An antibody Fv designed against a Streptomyces acyl carrier protein

The target is an acyl carrier protein from Streptomyces, a type of small protein that holds growing acyl chains during biosynthesis. The site spans helices and loops and mixes acidic side chains with exposed aromatic ones. All structures and binding effects described here are computed, not measured.

Target sequence: MKAEYGNEADRTAALIEIWREVLGPQHLDEDSDLFEAGGASMHVLEIVGRVSEVMDVNVRLRQIFEYSTPKSLSVFLGASQLQSER

Starting Fv: VH: QVQLVQSGAEVKKPGASVKVSCRASGYLVIFYRISWVRQAPGQGLEWMGWIHAEEDATDYSQKLQGRVTMTTDTSTNTVYMELRTLQSDDTAVYYCARLIKYVGGSGDHYSLAVWGQGTTVTVSS VL: DVVMTQSPLSLPVTLGQPASISCRSSQSLLDSDGKSYLNWFQQGPGQSPRRLIYKASKRVSGVPDRFSGSGSGTDFTLKISRVEAEDVGVYYCMQNFYEHLTFGGGTKVEIK

In silico complex, binder last:
Amino acid sequence: MKAEYGNEADRTAALIEIWREVLGPQHLDEDSDLFEAGGASMHVLEIVGRVSEVMDVNVRLRQIFEYSTPKSLSVFLGASQLQSER
Amino acid sequence: QVQLVQSGAEVKKPGASVKVSCRASGYLVIFYRISWVRQAPGQGLEWMGWIHAEEDATDYSQKLQGRVTMTTDTSTNTVYMELRTLQSDDTAVYYCARLIKYVGGSGDHYSLAVWGQGTTVTVSS
Amino acid sequence: DVVMTQSPLSLPVTLGQPASISCRSSQSLLDSDGKSYLNWFQQGPGQSPRRLIYKASKRVSGVPDRFSGSGSGTDFTLKISRVEAEDVGVYYCMQNFYEHLTFGGGTKVEIK
């Protein structure tokens, strides 16, 4: 994962922007559920691609479904990075 | 578009079983938790339990433990709720709903977000 | 299980006037993150429930700003600043601090 996304706050802010880019203009924050905000399977694929490329991480579809808010995904990515580094 | 589509209305006799289906469209149901909630006529909402197929995990309300079984068919992207030994007070509309995970201080908290349209089950003699 | 108690059970309101619904939890819903894990749902006639508010005060995307939630710990309130005809239905609070989810008994809002 790129160093600029090492802390949770910066990672969460970037994920909120990815949510906005994929879902279009609406009020979104760290707790905005992708599917409640109108997301569908195409949006999941696009988010996987953008998160993987922007943050240089391996993200799979299953993780977007389970961690469907910016904050929950941010916490997951942080925990996964720590396990990978051990 | 993400939707949960449930099977049609059912009429059952006391002592029978019912199996209600909840099919997810737009994504794979095995990757998230589905909860079931029921509502008797003129009554409030009652949580029944949840299933997560990939975790091979279920949890049922204490009231329904032993009578309810939730399963998944991955080939059809469908979750099932089976309620056995039906009684007249099991007459209700049965809803499936997708759980959302929120990360809290002491652990994860789950809320109910995307709901199916409901399935009316009537238990009568 | 956590008991959720709503009041009033029935709330007739005049169009354009405010409405206020209370919910009390038998146990605190406040987590160490400073958030109270309480939700408000709306169910219109013949419809599935729809989530309006989560974490006591946060509106779900697309919910009109005339809906607001407040409270912490055990005492919570849902307010509708100006009731519209489409707001008719039953409102439920639900706690999600504990894994076994529990709902309040409901408050029926109707236009008088």
């Amino acid at each position: 994962m790129k160093a600029e996304y090492g802390n949770e706050a910066d990672r969460t802010a970037a994920l909120i922007e990815i949510w906005r880019e994929v879902l279009g203009p609406q009020h979104l924050d760290e707790d905005s559920d992708l599917f409640e905000a109108g997301g569908a399977s195409m949006h999941v694929l696009e988010i996987v691609g953008r998160v993987s490329e922007v943050m240089d991480v391996n993200v799979r579809l299953r993780q977007i479904f389970e961690y469907s808010t910016p904050k929950s995904l941010s916490v997951f990515l942080g925990a996964s990075q720590l396990q990978s580094e051990r | 578009q993400v939707q949960l589509v449930q099977s049609g209305a059912e009429v059952k006799k006391p002592g029978a079983s019912v199996k209600v289906s909840c099919r997810a469209s737009g994504y794979l149901v095995i990757f998230y938790r589905i909860s079931w909630v029921r509502q008797a006529p003129g009554q409030g909402l009652e949580w029944m339990g949840w299933i997560h197929a990939e975790e091979d995990a279920t949890d049922y309300s204490q009231k329904l433990q032993g009578r309810v079984t939730m399963t998944t068919d991955t080939s059809t992207n469908t979750v099932y709720m089976e309620l056995r030994t039906l009684q007249s007070d099991d007459t209700a509309v049965y809803y499936c709903a997708r759980l959302i995970k929120y990360v809290g201080g002491s652990g994860d908290h789950y809320s109910l977000a995307v709901w199916g349209q409901g399935t009316t089950v009537t238990v009568s003699s | 299980d956590v008991v959720m108690t709503q009041s009033p059970l029935s709330l007739p309101v005049t169009l354009g006037q405010p409405a206020s619904i209370s919910c009390r939890s038998s146990q605190s819903l406040l987590d160490s993150d400073g958030k109270s894990y309480l939700n408000w749902f709306q169910q219109g006639p013949g419809q599935s429930p729809r989530r309006l508010i989560y974490k006591a005060s946060k509106r779900v995307s697309g919910v009109p700003d005339r809906f607001s939630g407040s409270g912490s710990g055990t005492d919570f309130t849902l307010k509708i600043s100006r009731v519209e005809a489409e707001d008719v239905g039953v409102y439920y609070c639900m706690q999600n601090f504990y894994e076994h989810l529990t709902f309040g008994g409901g408050t029926k809002v109707e236009i008088k």

Residues are numbered sequentially along each chain, not by an antibody numbering scheme. Each mutant is built on and compared with the parent, the best design up to that point.

Mutant 1. The binder bearing heavy-chain Ile100Thr is predicted to stick to the target less well than the parent. Ile100, in CDR-H3, rests against target Asp33. Threonine keeps that contact and adds a hydrogen bond to the same aspartate. The new bond may not repay the cost of stripping water from a hydroxyl and giving up nonpolar surface. Isoleucine stays.

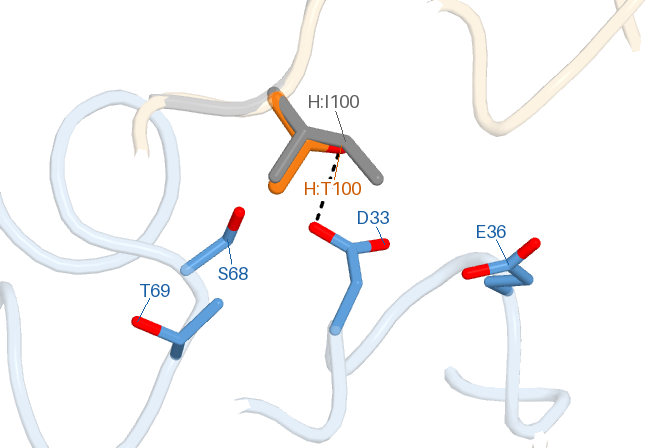
Heavy-chain Ile100Thr near target Asp33, Glu36, Ser68 and Thr69, with the old side chain gray, the new one orange and target residues blue. Only one of the repeated predictions is pictured each time, with dashes for its possible hydrogen bonds; the text goes by what most predictions agree on, which may be fewer bonds.

Mutant 2. Predicted affinity for the light-chain Tyr54Phe variant goes up. This framework position beside CDR-L2 lies against target Asp31 with either ring, so the contacts do not explain the gain. One possibility is that the tyrosine hydroxyl is partly buried without a good partner. This mutant becomes the parent.

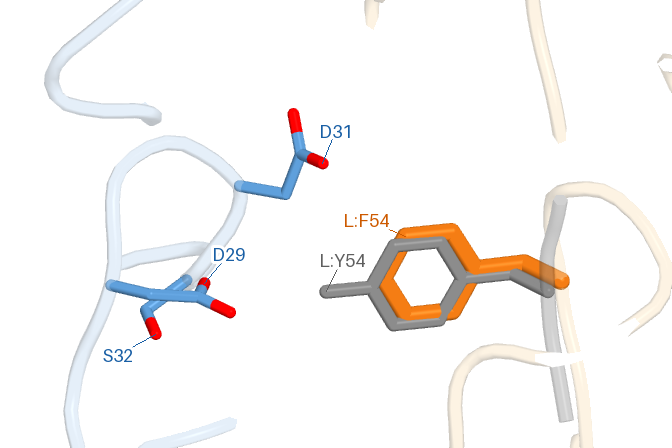
Light-chain Tyr54Phe with target Asp29, Asp31 and Ser32.

Mutant 3. The heavy-chain Ile100Val variant shows essentially unchanged binding in the model. In this parent, isoleucine touches target Asp33 and Glu36, whereas the shorter valine reaches only Asp33. The Glu36 contact therefore seems dispensable. Valine has nearly the shape of threonine, which suggests that polarity rather than size hurt mutant 1. The parent is retained.

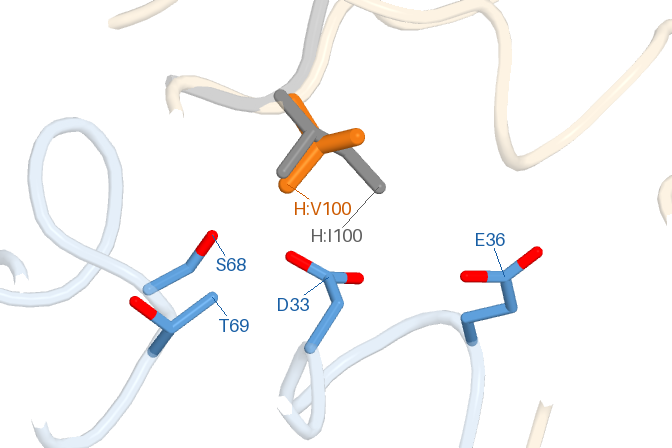
Heavy-chain Ile100Val with target Asp33, Glu36, Ser68 and Thr69.

Mutant 4. The variant combining heavy-chain Arg98Leu and Ile100Met is predicted to be strongly affinity-lowering. Arg98, at the base of CDR-H3, forms a salt bridge with target Asp33, lies against Phe35 and hydrogen-bonds to Ser68. Leucine makes no lasting contact. Methionine preserves the contacts of isoleucine, while heavy-chain Tyr102 loses target Asp31. Removing the arginine is the likelier cause, although the replacements are not separated. Neither is kept.

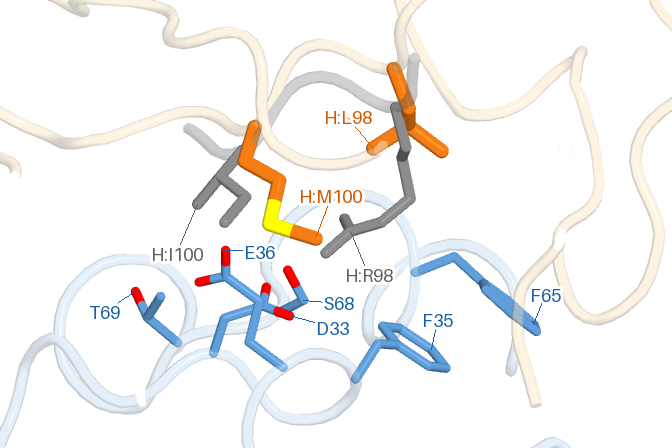
Heavy-chain Arg98Leu and Ile100Met with target Asp33, Phe35, Glu36, Phe65, Ser68 and Thr69.

Mutant 5. For the heavy-chain Tyr27Arg and Val103Arg variant, computed affinity holds roughly steady. Tyr27, in CDR-H1, leans on target Phe65, and arginine there finds no stable partner. At position 103 in CDR-H3, arginine keeps the valine's contact with target Val75 but not Ser72. Elsewhere, heavy-chain Tyr32 meets target Phe35, and heavy-chain Arg33 and Lys101 gain a salt bridge and packing, respectively, with target Glu66. These gains may offset the losses. The parent stands.

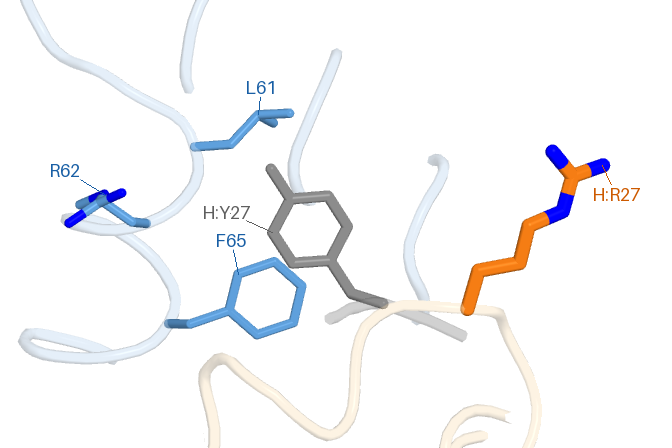
Heavy-chain Tyr27Arg with target Leu61, Arg62 and Phe65.

Mutant 6. Heavy-chain Tyr102Arg together with light-chain Phe54His is expected to weaken binding greatly. Both original rings flank target Asp31. Both new side chains still touch it, and the arginine adds a hydrogen bond to its backbone. Light-chain Ser61 gains a bond to the backbone of target His27, while heavy-chain Ile100 loses target Glu36. Light-chain Lys55 and Lys58 already pair with Asp31 in the starting design, so more polar groups may be worth less than the hydrophobic rings they displace. The pair is discarded, with neither singled out.

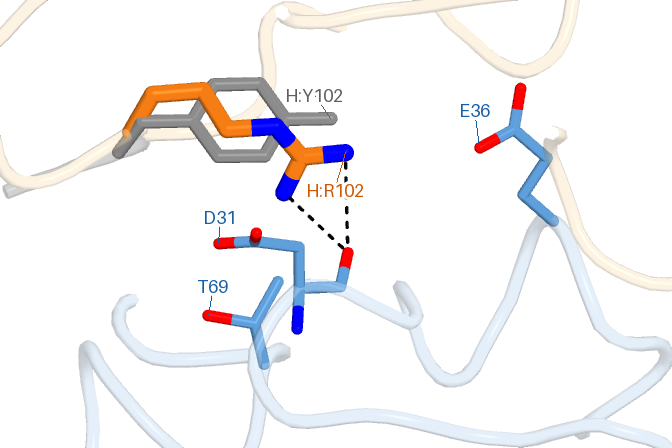
Heavy-chain Tyr102Arg with target Asp31, Glu36 and Thr69.

Mutant 7. The binder bearing heavy-chain Leu28Ile and Ile100Val is predicted to hold the target better than the parent. Leu28, in CDR-H1, has no consistent contact, but isoleucine settles against target Phe65. Val100 again keeps target Asp33 and gives up Glu36, and heavy-chain Val2 shifts from target Phe35 to Ala40. Since Ile100Val alone was neutral on the same parent, the gain probably comes from Ile28 covering an exposed aromatic ring. Both replacements enter the new parent.

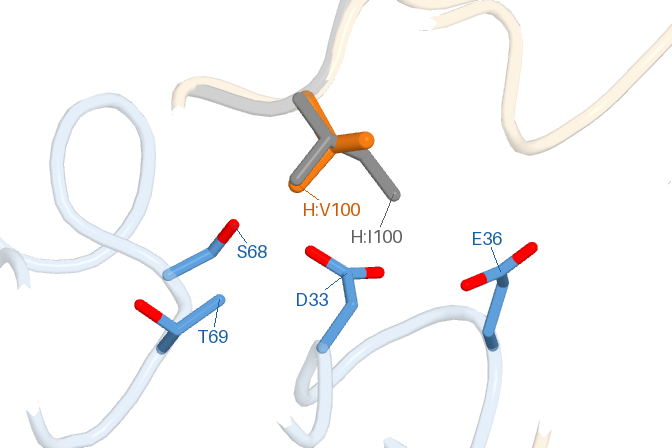
Heavy-chain Ile100Val beside target Asp33, Glu36, Ser68 and Thr69.

Mutant 8. Predicted affinity for the heavy-chain Val100Gln variant drops sharply. Glutamine still touches target Asp33 and adds a hydrogen bond to Ser68. However, heavy-chain Gly26 loses its backbone-to-backbone bond with target Ser41, and heavy-chain Val2 returns from target Ala40 to Phe35. As with threonine, a polar side chain appears to suit this position poorly despite its new bond. Valine stays.

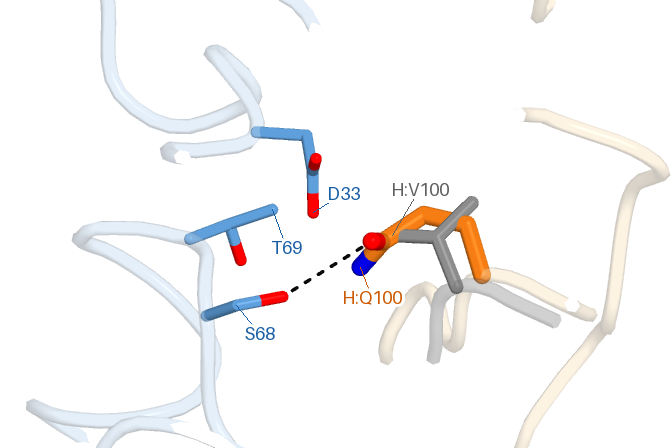
Heavy-chain Val100Gln with target Asp33, Ser68 and Thr69.

Mutant 9. The heavy-chain Tyr27Phe and Lys101Arg variant shows much poorer modelled binding. Tyr27 sits on target Phe35 in this parent, whereas phenylalanine lies on Phe65, and heavy-chain Ile28 loses its own contact there. Heavy-chain Val2 moves from target Ala40 to Phe35. In CDR-H3, arginine retains the lysine's salt bridge to target Glu66 and its contact with Tyr67, and also packs against Glu66. The disturbance thus centres on CDR-H1, though this pair cannot establish the cause. Neither replacement is adopted.

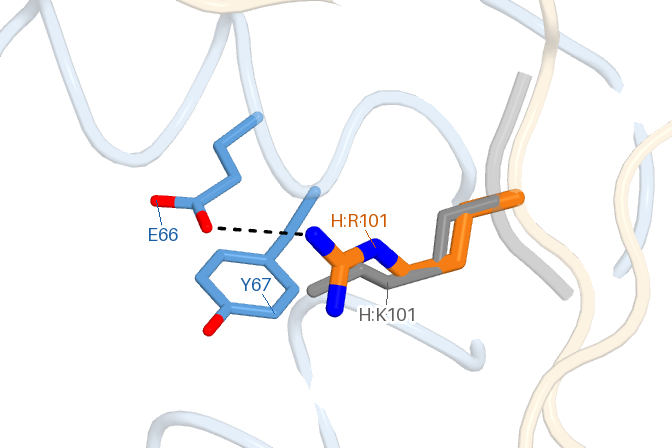
Heavy-chain Lys101Arg with target Glu66 and Tyr67.

Mutant 10. Variant light-chain Phe54Tyr is predicted to be affinity-lowering. The ring contacts target Asp31 before and after, so again the contacts offer no explanation. This reversal of mutant 2, on a later parent, supports a preference for the ring without a hydroxyl. Phenylalanine is kept.

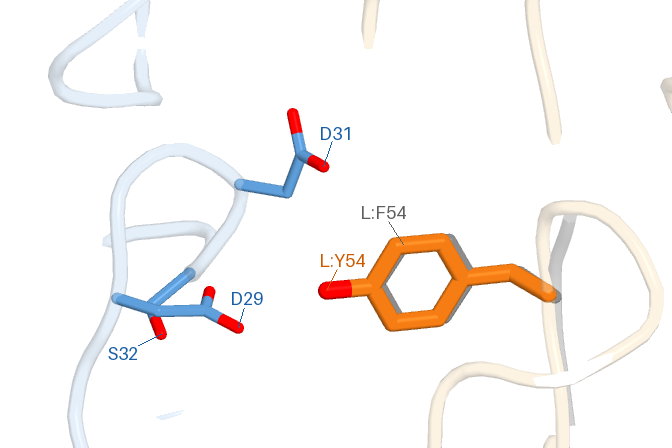
Light-chain Phe54Tyr with target Asp29, Asp31 and Ser32.

Mutant 11. For the variant with heavy-chain Tyr27Trp and light-chain Ser61Gln, computed affinity stays about level. The larger tryptophan spans target Phe35 and Phe65, where tyrosine touches only Phe35, but heavy-chain Val2 loses target Ala40. In CDR-L2, glutamine trades the serine's hydrogen bond to target Gln26 for contact with Ala37. Either both changes are minor or they cancel. The parent is unchanged.

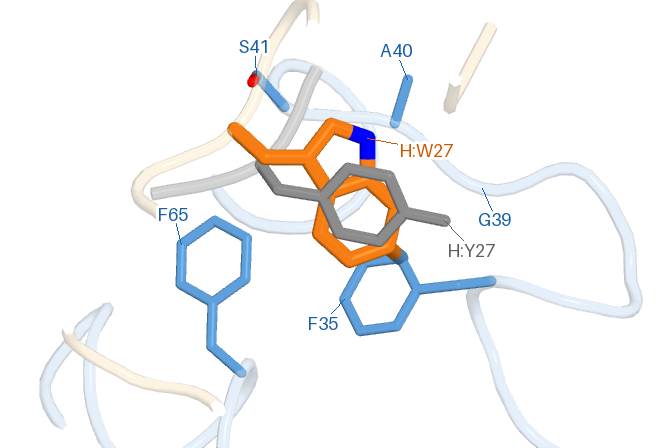
Heavy-chain Tyr27Trp with target Phe35, Gly39, Ala40, Ser41 and Phe65.

Mutant 12. Heavy-chain Tyr27His with light-chain Val60Tyr is expected to leave binding much as it is. Histidine lies against target Phe65 instead of Phe35. Position 60, in CDR-L2, only grazes target Glu36 as either valine or tyrosine, so the added bulk seems to go unused. Light-chain Ser61 loses its bond to target Gln26, which again accompanies no net penalty. The pair is not carried forward.

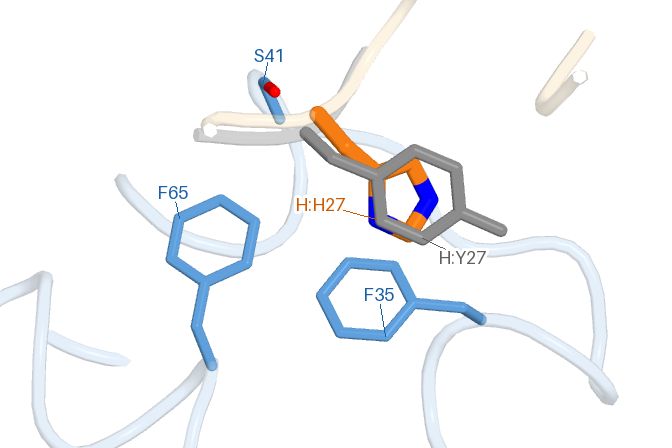
Heavy-chain Tyr27His with target Phe35, Ser41 and Phe65.

Mutant 13. The binder bearing heavy-chain Tyr102Leu and Val103Arg is predicted to stick far less well than the parent. Tyr102 lies against target Asp31, while leucine merely brushes Asp31 and Thr69. Arg103 touches target Lys71 and Val75 in place of Ser72 and Val75, bringing like charges together. Because Val103Arg was tolerated in mutant 5, loss of the ring is the stronger suspect, although that mutant had a different parent and a second replacement. Both are dropped.

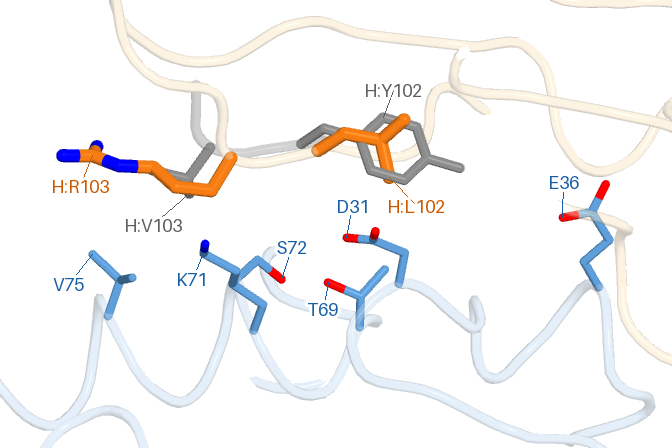
Heavy-chain Tyr102Leu and Val103Arg with target Asp31, Glu36, Thr69, Lys71, Ser72 and Val75.

Mutant 14. Predicted affinity for the heavy-chain Tyr27Phe variant falls steeply. The ring moves from target Phe35 to Phe65. Heavy-chain Ile28 loses target Phe65, heavy-chain Gly26 loses its backbone-to-backbone bond to target Ser41, and heavy-chain Val2 exchanges target Ala40 for Phe35. This replacement alone could thus account for mutant 9. Arginine, tryptophan and histidine, each tolerated alongside another replacement, share with tyrosine a hydrogen-bond donor that phenylalanine lacks. Such a group may help position the loop, though no side-chain bond to the target is seen. Tyrosine stays.

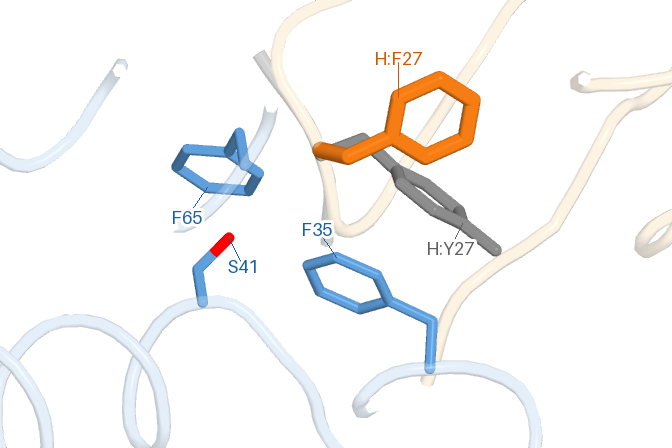
Heavy-chain Tyr27Phe with target Phe35, Ser41 and Phe65.

Mutant 15. The heavy-chain Tyr27Phe and Arg98Lys variant shows far poorer computed binding. Phe27 again moves from target Phe35 to Phe65, with the same losses at heavy-chain Gly26 and Ile28, and heavy-chain Phe31 also leaves Phe65. Lysine gives up the arginine's salt bridge to target Asp33 and contact with Phe35, bonding instead to the Phe65 backbone. Heavy-chain Tyr32 gains contacts with target Arg62 and Glu66, and heavy-chain Val2 with target Phe35. Since Tyr27Phe is very damaging alone, the cost of lysine is unknown. The parent is retained.

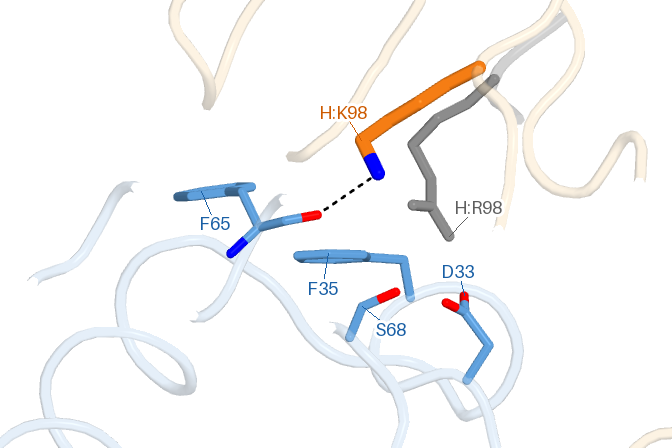
Heavy-chain Arg98Lys with target Asp33, Phe35, Phe65 and Ser68.

Mutant 16. The variant combining heavy-chain Tyr32Ser and Asp108Tyr is predicted to be affinity-enhancing. Tyr32, in CDR-H1, presses on target Phe65, which serine scarcely reaches. Asp108, in CDR-H3, has no stable contact, and tyrosine there just grazes target Tyr67. Elsewhere, heavy-chain Val2 gains target Phe35, the heavy-chain Tyr27 backbone bonds to target Ser41, and heavy-chain Tyr102 gains target Thr69. The smaller serine may let the loops settle, or removing a negative charge may suit an acidic surface, but neither replacement is tested alone. Both are kept.

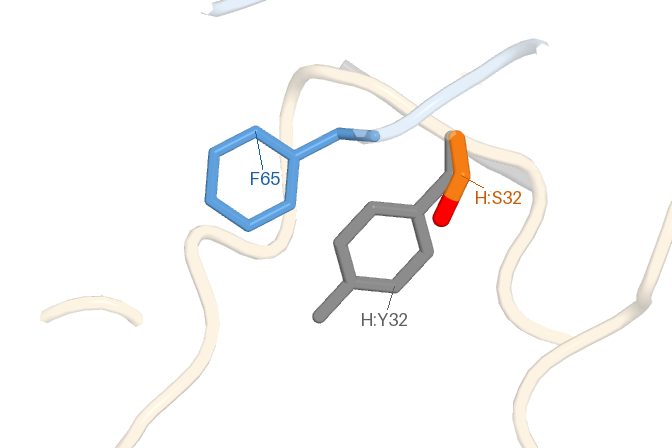
Heavy-chain Tyr32Ser with target Phe65.

Mutant 16 is the best design overall, with a confidently modelled interface and much better predicted binding than the starting Fv. It carries heavy-chain Leu28Ile, Tyr32Ser, Ile100Val and Asp108Tyr, and light-chain Tyr54Phe.

Final Fv: VH: QVQLVQSGAEVKKPGASVKVSCRASGYIVIFSRISWVRQAPGQGLEWMGWIHAEEDATDYSQKLQGRVTMTTDTSTNTVYMELRTLQSDDTAVYYCARLVKYVGGSGYHYSLAVWGQGTTVTVSS VL: DVVMTQSPLSLPVTLGQPASISCRSSQSLLDSDGKSYLNWFQQGPGQSPRRLIFKASKRVSGVPDRFSGSGSGTDFTLKISRVEAEDVGVYYCMQNFYEHLTFGGGTKVEIK

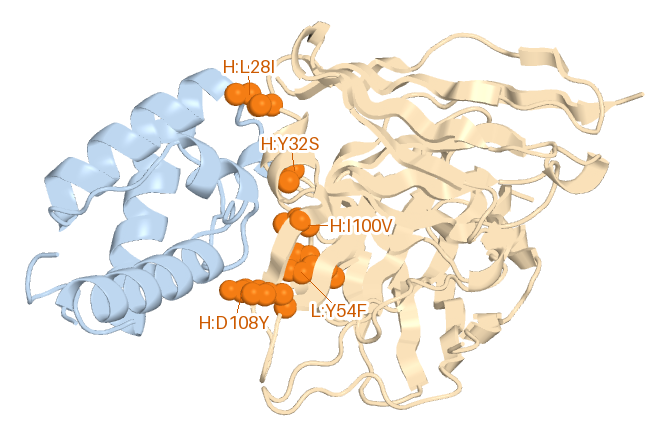
The final complex, with the target pale blue, the binder pale orange and side chains that differ from the start shown as orange spheres.

For this target, the predictions favor hydrophobic cover over Phe35 and Phe65, supplied by heavy-chain Val2, Tyr27, Ile28 and Phe31, with CDR-H1 backbone bonds to target Ser41. They also favor complementary charges: heavy-chain Arg98 at target Asp33, heavy-chain Lys101 at target Glu66, light-chain Arg51 at target Glu36, light-chain Lys55 and Lys58 around target Asp29 and Asp31, and heavy-chain Glu54 at target Arg62. These pairings are inferred mainly from the structures, since none is tested in isolation.

Beside those salt bridges, the predictions prefer nonpolar or aromatic packing: valine or isoleucine at heavy-chain 100, phenylalanine at light-chain 54 and probably tyrosine at heavy-chain 102. Serine at heavy-chain 32 and tyrosine at heavy-chain 108 are favored as a pair, while light-chain 60 and 61 appear permissive. The changes to avoid are polar side chains at heavy-chain 100, even when they add a hydrogen bond, phenylalanine at heavy-chain 27 and, less certainly, removal of heavy-chain Arg98 or Tyr102.